The target is an MmcQ/YjbR family DNA-binding protein from Streptomyces.

Its sequence is: MPEVIAAMGAKVLERFPAGAPRGSWPAEEYAARRRAEGEPATVVMDLKSDAFLVVVPGREDERAGS

The starting nanobody is: QVQLQESGGGLVQAGGSLRLSCAASGYISSDMNFGWYRQAPGKEREFVAAISSGGGTKYADSVKGRFTISRDNAKNTVYLQMNSLKPEDTAVYYCAALLIRGGDLFLYWGQGTQVTVSS

Backbone model:
Amino acid sequence: MPEVIAAMGAKVLERFPAGAPRGSWPAEEYAARRRAEGEPATVVMDLKSDAFLVVVPGREDERAGS
Amino acid sequence: QVQLQESGGGLVQAGGSLRLSCAASGYISSDMNFGWYRQAPGKEREFVAAISSGGGTKYADSVKGRFTISRDNAKNTVYLQMNSLKPEDTAVYYCAALLIRGGDLFLYWGQGTQVTVSS
Repeated sequence: MPEVIAAMGAKVLERFPAGAPRGSWPAEEYAARRRAEGEPATVVMDLKSDAFLVVVPGREDERAGS
Repeated sequence: QVQLQESGGGLVQAGGSLRLSCAASGYISSDMNFGWYRQAPGKEREFVAAISSGGGTKYADSVKGRFTISRDNAKNTVYLQMNSLKPEDTAVYYCAALLIRGGDLFLYWGQGTQVTVSS
């Protein structure tokens, strides 16, 4: 059964300026490394701060894995 | 609670066009930003395009000039017009909604829609 992850307060692991020469690539590389370490990291664009955010789900799923 | 439903994916010949839709329902905030992301098999997910509530947009370099993101605020729907499609555009395309409120970040994803571009 697919799990809908509607995180209440997702956690930002890192921020990368969107204006950097390689665009989203630094954020994508960082997220891939965190995923290799077991964290479900994703990259999203925050237009308000003009930055790519690397995020993971928050803590609302404390028992979801059972 | 926000639900996102993508549609409009399918099989298209290289050079062709396709329009994706992302219908948002539920507890929609005027502060929400929407975006499109894609993931090809065996590849990492990548950013494609984003649009703010005020209409500001951002595009990945790989799609700039070929893809256009837009939104219909009355219908809470975000679109991705994809022109001049290439085989490397083949991927599952995901719509996402992002809300930042009081230091909290809320992120919602759709189920994804498959786009396949044949040579």

Every structure and outcome here is a computed prediction, and none has been tested in the laboratory.

The first mutant is R101->K in the nanobody's CDR3, with residues numbered sequentially along each chain. Predicted affinity is essentially unchanged. Neither arginine nor lysine makes a lasting contact with the target, so the starting design remains the current lead.

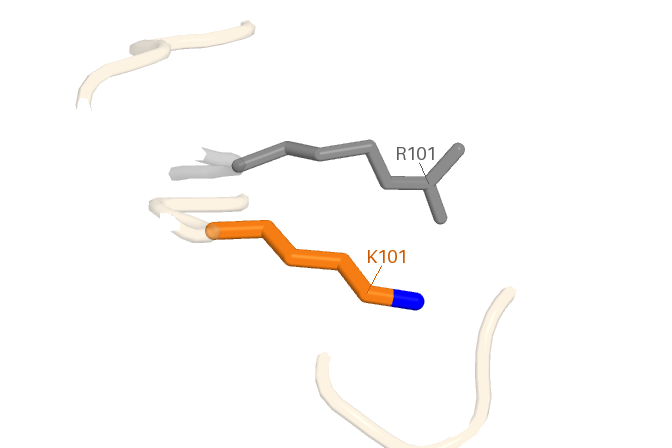
R101->K, with the old side chain gray and the new one orange; target residues, blue in close-ups, are too distant to appear here. Dashes in these pictures mark polar contacts in a single prediction; the text counts only contacts that most of the models share.

Next come N33->Y in CDR1 and Y108->A in CDR3, and the pair is disfavored by the calculation. In the current lead, N33 just grazes target D46, L47 and K48, while Y108 has no consistent partner. The mutant cannot be placed reliably on the target, so we cannot tell which edit does the harm.

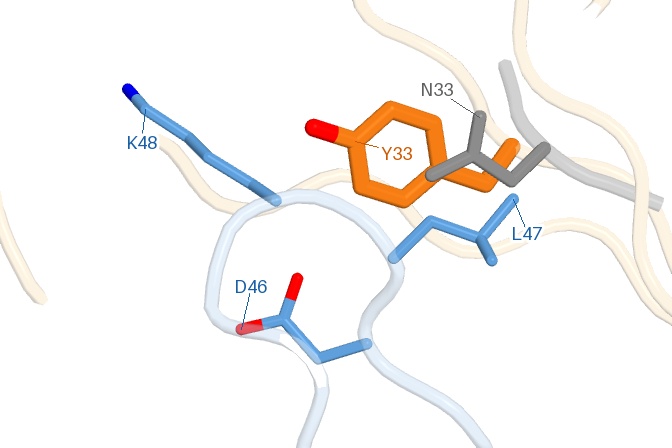
N33->Y, shown with target D46, L47 and K48.

With I100->N in CDR3, predicted affinity is higher. The isoleucine rests against target D46, offering only hydrocarbon to a charged carboxylate. Asparagine keeps that contact and hydrogen bonds to D46. It also lies against target K48 and hydrogen bonds to it through the backbone, while binder L105 gains a contact with target L53. A small amide seems to suit this polar spot, and the mutant becomes the current lead.

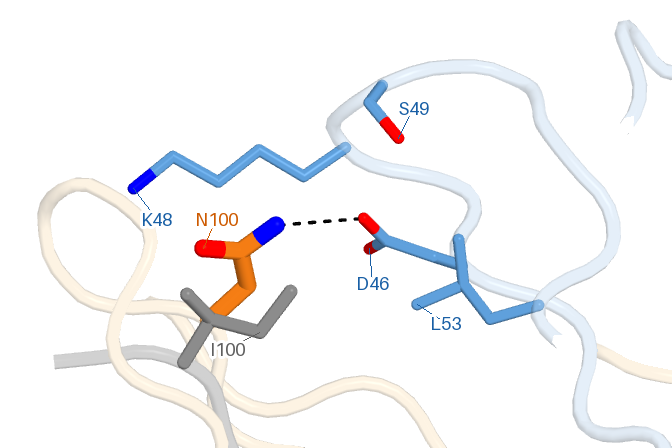
I100->N, shown with target D46, K48, S49 and L53.

Further along CDR3, L105->Y comes out level in the prediction. Both residues make a backbone-to-backbone hydrogen bond with target A10. The leucine side chain touches target A10 and L53, whereas tyrosine touches V12, D46 and L53 and hydrogen bonds to R15 and D46. The contacts do not explain why these additions bring no gain. Leucine stays.

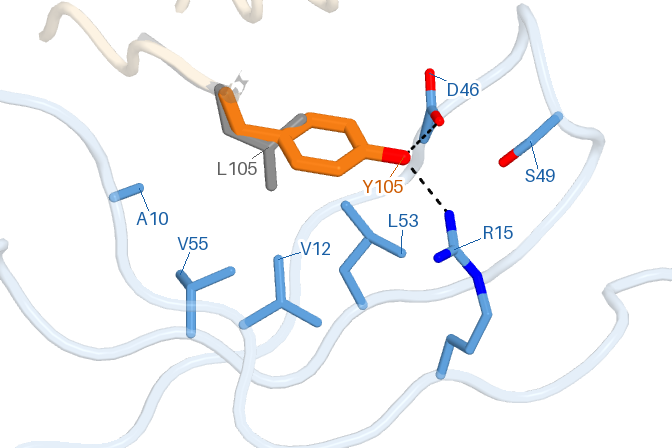
L105->Y among target A10, V12, R15, D46, S49, L53 and V55.

Now take G26->N in CDR1 with L107->A in CDR3. Predicted affinity is lower. G26 has no regular contact, but L107 sits against V44 on a target strand. Trimming it to alanine may remove useful hydrophobic packing, although the mutant's position is uncertain and the glycine edit could contribute too.

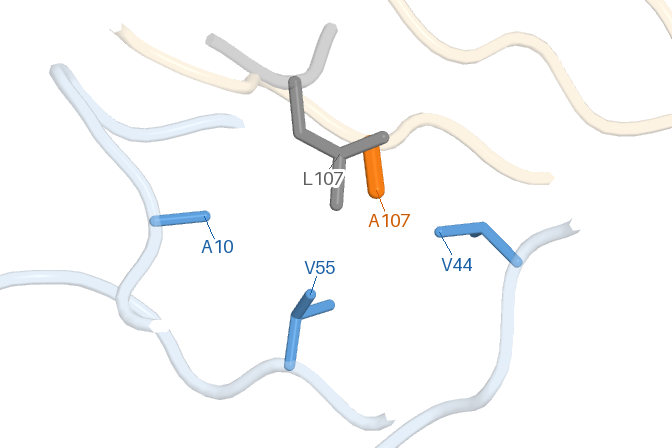
L107->A, shown with target A10, V44 and V55.

In CDR2, the combination of A50->E and S52->T comes out far behind in the prediction. A50 lies against target M45 and L47, and S52 also meets L47. No dependable arrangement emerges for the mutant. Plausibly this hydrophobic patch has little tolerance for a carboxylate or for extra bulk, but the edits cannot be judged separately.

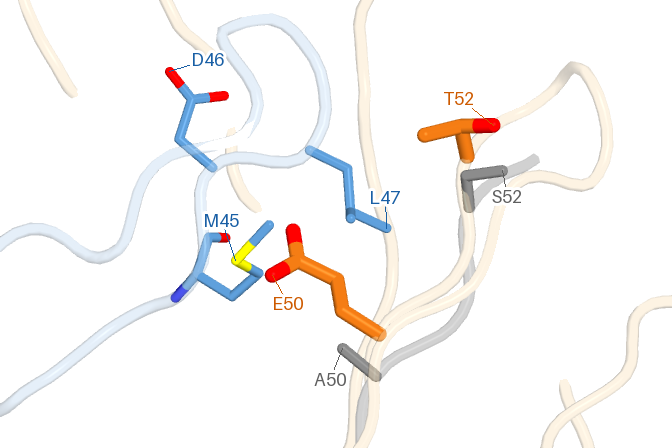
A50->E and S52->T beside target M45, D46 and L47.

Pairing K58->I in CDR2 with N100->K in CDR3 is strongly disfavored by the calculation. K58 touches target M45 and forms a salt bridge with target D50, which isoleucine cannot form. Lysine at 100 replaces the amide that bonds to target D46 and may bring a positive charge near target K48. Either could matter, and the modelled complex is too uncertain to decide.

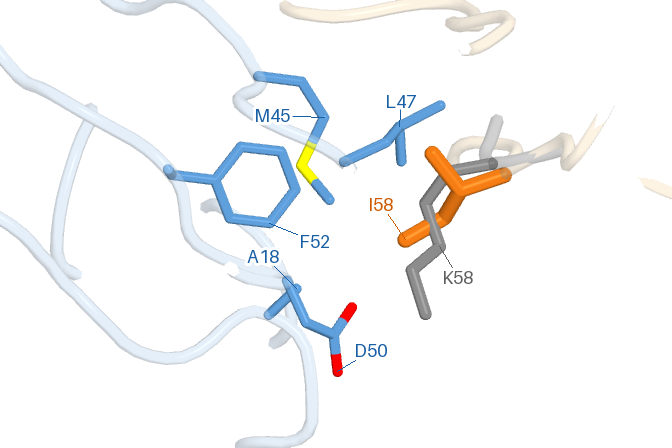
K58->I, shown with target A18, M45, L47, D50 and F52.

Back in CDR3, L107->W on its own gives lower predicted affinity. Leucine fits against target V44, whereas the tryptophan mutant finds no clear placement. Both side chains are hydrophobic, so size or shape is the likely problem. Together with the alanine mutant, this suggests a preference for something about as large as leucine.

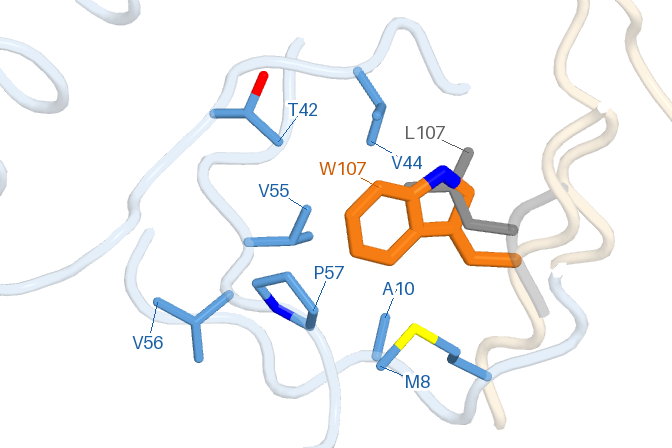
L107->W among target M8, A10, T42, V44, V55, V56 and P57.

The calculation is indifferent to G56->S in CDR2. Glycine and serine both only brush target L47, so the added hydroxyl apparently finds little to do. The current lead keeps its glycine.

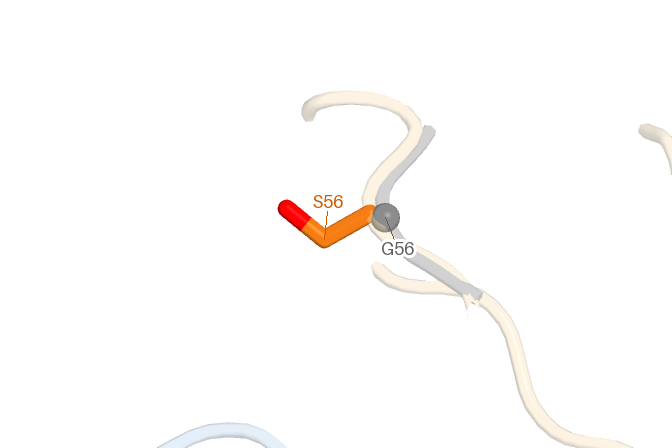
G56->S, with no target residue near enough to be drawn.

For L98->R in CDR3, predicted affinity is much lower. Leucine lies against target D46, and you might expect arginine to make a salt bridge there. Yet the mutant has no well-defined position on the target. Perhaps the long, charged side chain does not fit the space that leucine fills: an opposite charge nearby helps only if the geometry allows it.

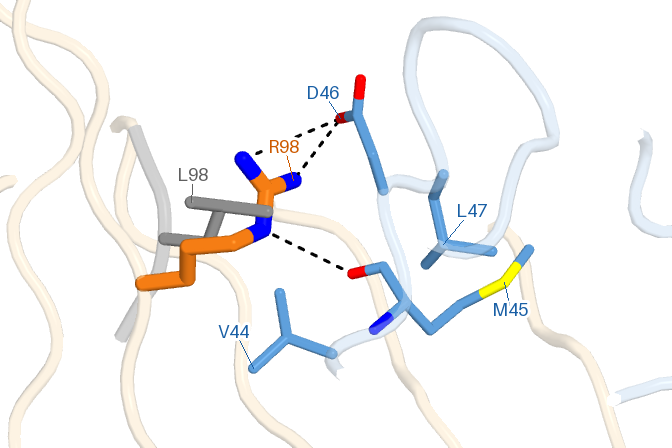
L98->R beside target V44, M45, D46 and L47.

Y108->F, also in CDR3, leaves predicted affinity about where it was. In the current lead the tyrosine touches target A7, while phenylalanine has no persistent contact. That interaction appears to be worth little, and the edit is not carried forward.

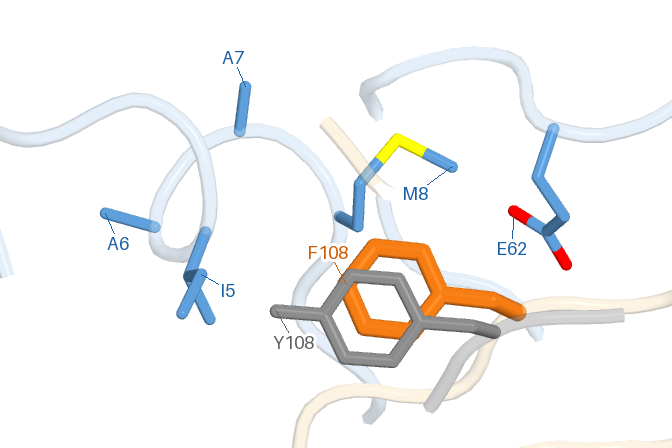
Y108->F, shown with target I5, A6, A7, M8 and E62.

The mutant with S52->E in CDR2 and L107->F in CDR3 comes out behind in the prediction. The original residues meet target L47 and V44 respectively, and the new contacts cannot be read with confidence. A charge beside L47 or a rigid ring against V44 could be responsible, and both would agree with the earlier mutants at these positions.

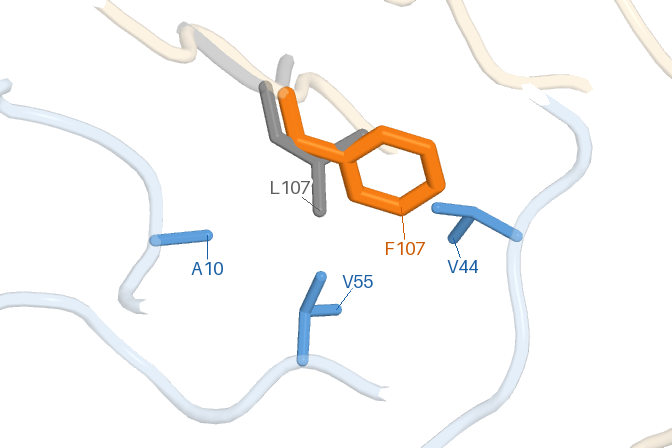
L107->F, shown with target A10, V44 and V55.

In CDR1, N33->Q is favored by the calculation. Asparagine in the current lead simply rests on target L47. Glutamine keeps that contact and hydrogen bonds to the target backbone at M45 and L47, probably because its extra methylene brings the amide within reach. Although binder A50 loses its contact with M45, this becomes the current lead, carrying Q33 and N100.

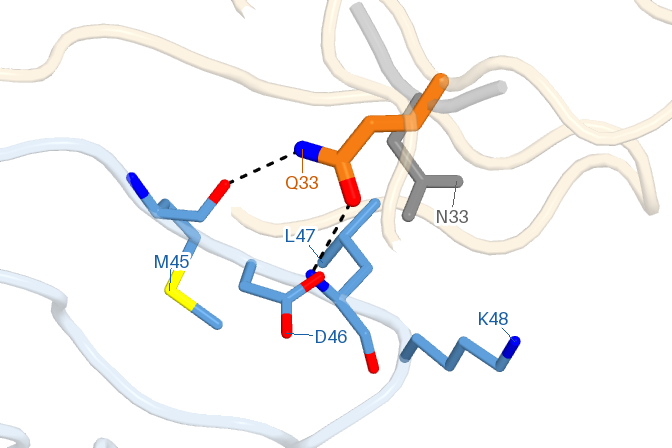
N33->Q beside target M45, D46, L47 and K48.

Now combine D31->E in CDR1 with the reversion N100->I in CDR3. Predicted affinity is lower. Glutamate only skims target K48, where aspartate had no stable contact. Isoleucine touches target D46 but gives up the hydrogen bonds to D46 and K48, and binder L105 loses target L53. This mirrors the earlier gain at position 100, making the reversion the likelier cause.

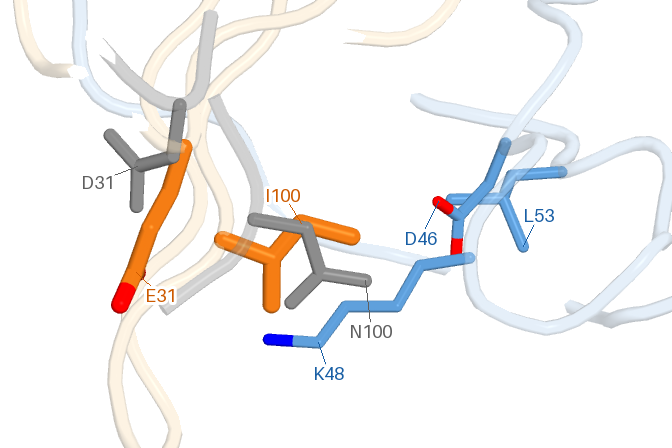
N100->I and D31->E, shown with target D46, K48 and L53.

Q33->E in CDR1 is disfavored by the calculation. Glutamate still meets target L47, and its hydrogen bonds to the target backbone shift from M45 and L47 to L47 and K48. It also puts a negative charge close to target D46. That repulsion seems to outweigh new contacts of binder A50, L105 and F106 with target M45, V55 and M8 respectively. Glutamine stays.

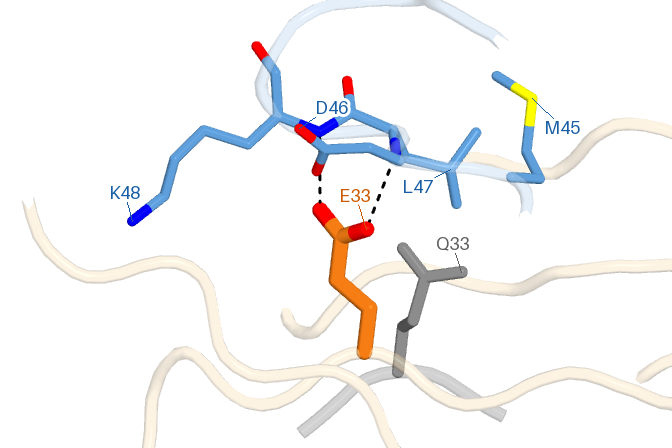
Q33->E beside target M45, D46, L47 and K48.

Together, S29->D in CDR1 and K58->H in CDR2 come out ahead in the prediction. Position 29 does not engage the target before or after. K58 in the current lead touches target A18, M45 and L47, without its earlier salt bridge, and histidine retains only M45. Binder N100 meanwhile regains packing against target D46. These contacts do not clearly explain the gain, and neither edit can take sole credit. Both join the current lead.

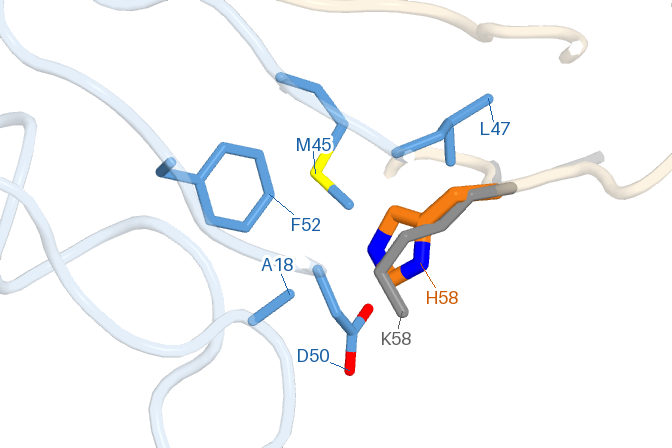
K58->H, shown with target A18, M45, L47, D50 and F52.

On its own, D31->E in CDR1 makes no appreciable difference to predicted affinity. The longer side chain again just reaches target K48, and binder N100 loses its packing against target D46. Aspartate is retained, and the result supports blaming N100->I when the two were paired.

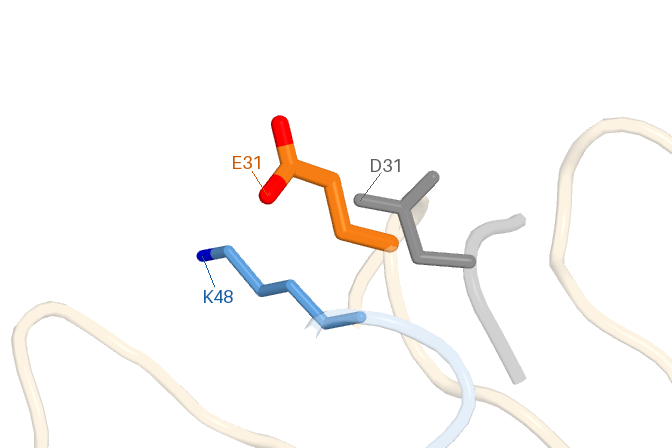
D31->E, shown with target K48.

With I28->V in CDR1 and N100->I in CDR3, predicted affinity is much lower. Neither residue at 28 holds a contact with the target. Isoleucine at 100 again forfeits the hydrogen bonds to target D46 and K48, and binder L105 loses target L53, though binder A50 regains target M45. The lost polar contacts are the likely cause, but an indirect effect of the valine cannot be excluded.

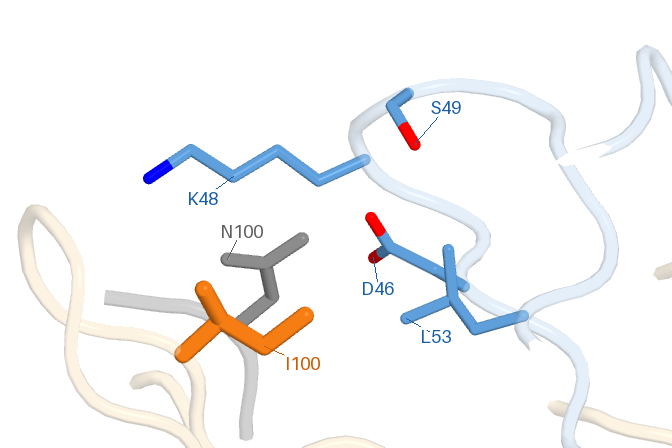
N100->I, shown with target D46, K48, S49 and L53.

The best design therefore carries S29->D, N33->Q, K58->H and I100->N. It comes out far ahead of the start in the prediction, with moderate confidence in its modelled interface.

Its sequence is: QVQLQESGGGLVQAGGSLRLSCAASGYIDSDMQFGWYRQAPGKEREFVAAISSGGGTHYADSVKGRFTISRDNAKNTVYLQMNSLKPEDTAVYYCAALLNRGGDLFLYWGQGTQVTVSS

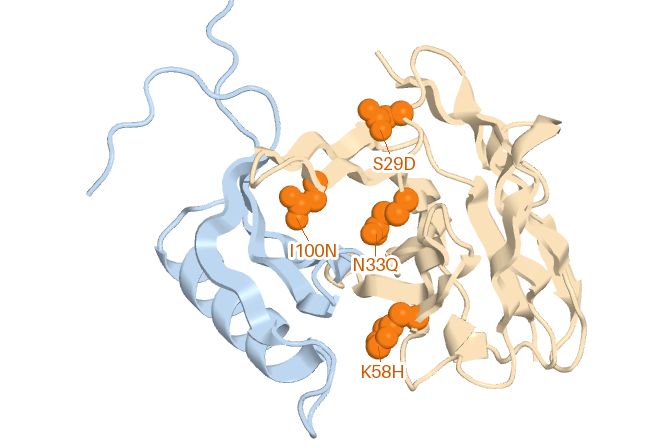
The whole final complex, with the target pale blue, the binder pale orange and the side chains that differ from the start as orange spheres.

So what does this target want from a binder? The predictions favor neutral amides along the target stretch from M45 to K48: glutamine at binder position 33 to reach the backbone, and asparagine at 100 to hydrogen bond with D46 and K48. They also favor keeping leucine at 98 against target D46 and at 107 against target V44, and probably the small A50 and S52 beside target L47. Histidine at 58, against target M45, is supported only in company with aspartate at 29.

Around these positions, binder 105 makes a backbone hydrogen bond to target A10 and accepts either leucine or tyrosine. Unedited residues complete the modelled interface, so their preferences remain untested. Binder Y37 and W109 cover target V44, with Y37 also bonding to the M45 backbone. Binder F47 meets target M45 and F52, binder F106 meets target M8, and binder E44 forms a salt bridge with target R35.

The predictions argue against a negative charge at 33, isoleucine at 100, arginine at 98 and tryptophan at 107. Less certainly, because the edits came in pairs, they discourage glutamate at 50 or 52, lysine at 100, and alanine or phenylalanine at 107. Overall, they favor well-fitted hydrophobic contacts surrounding uncharged hydrogen-bonding side chains that are just long enough to reach their partners.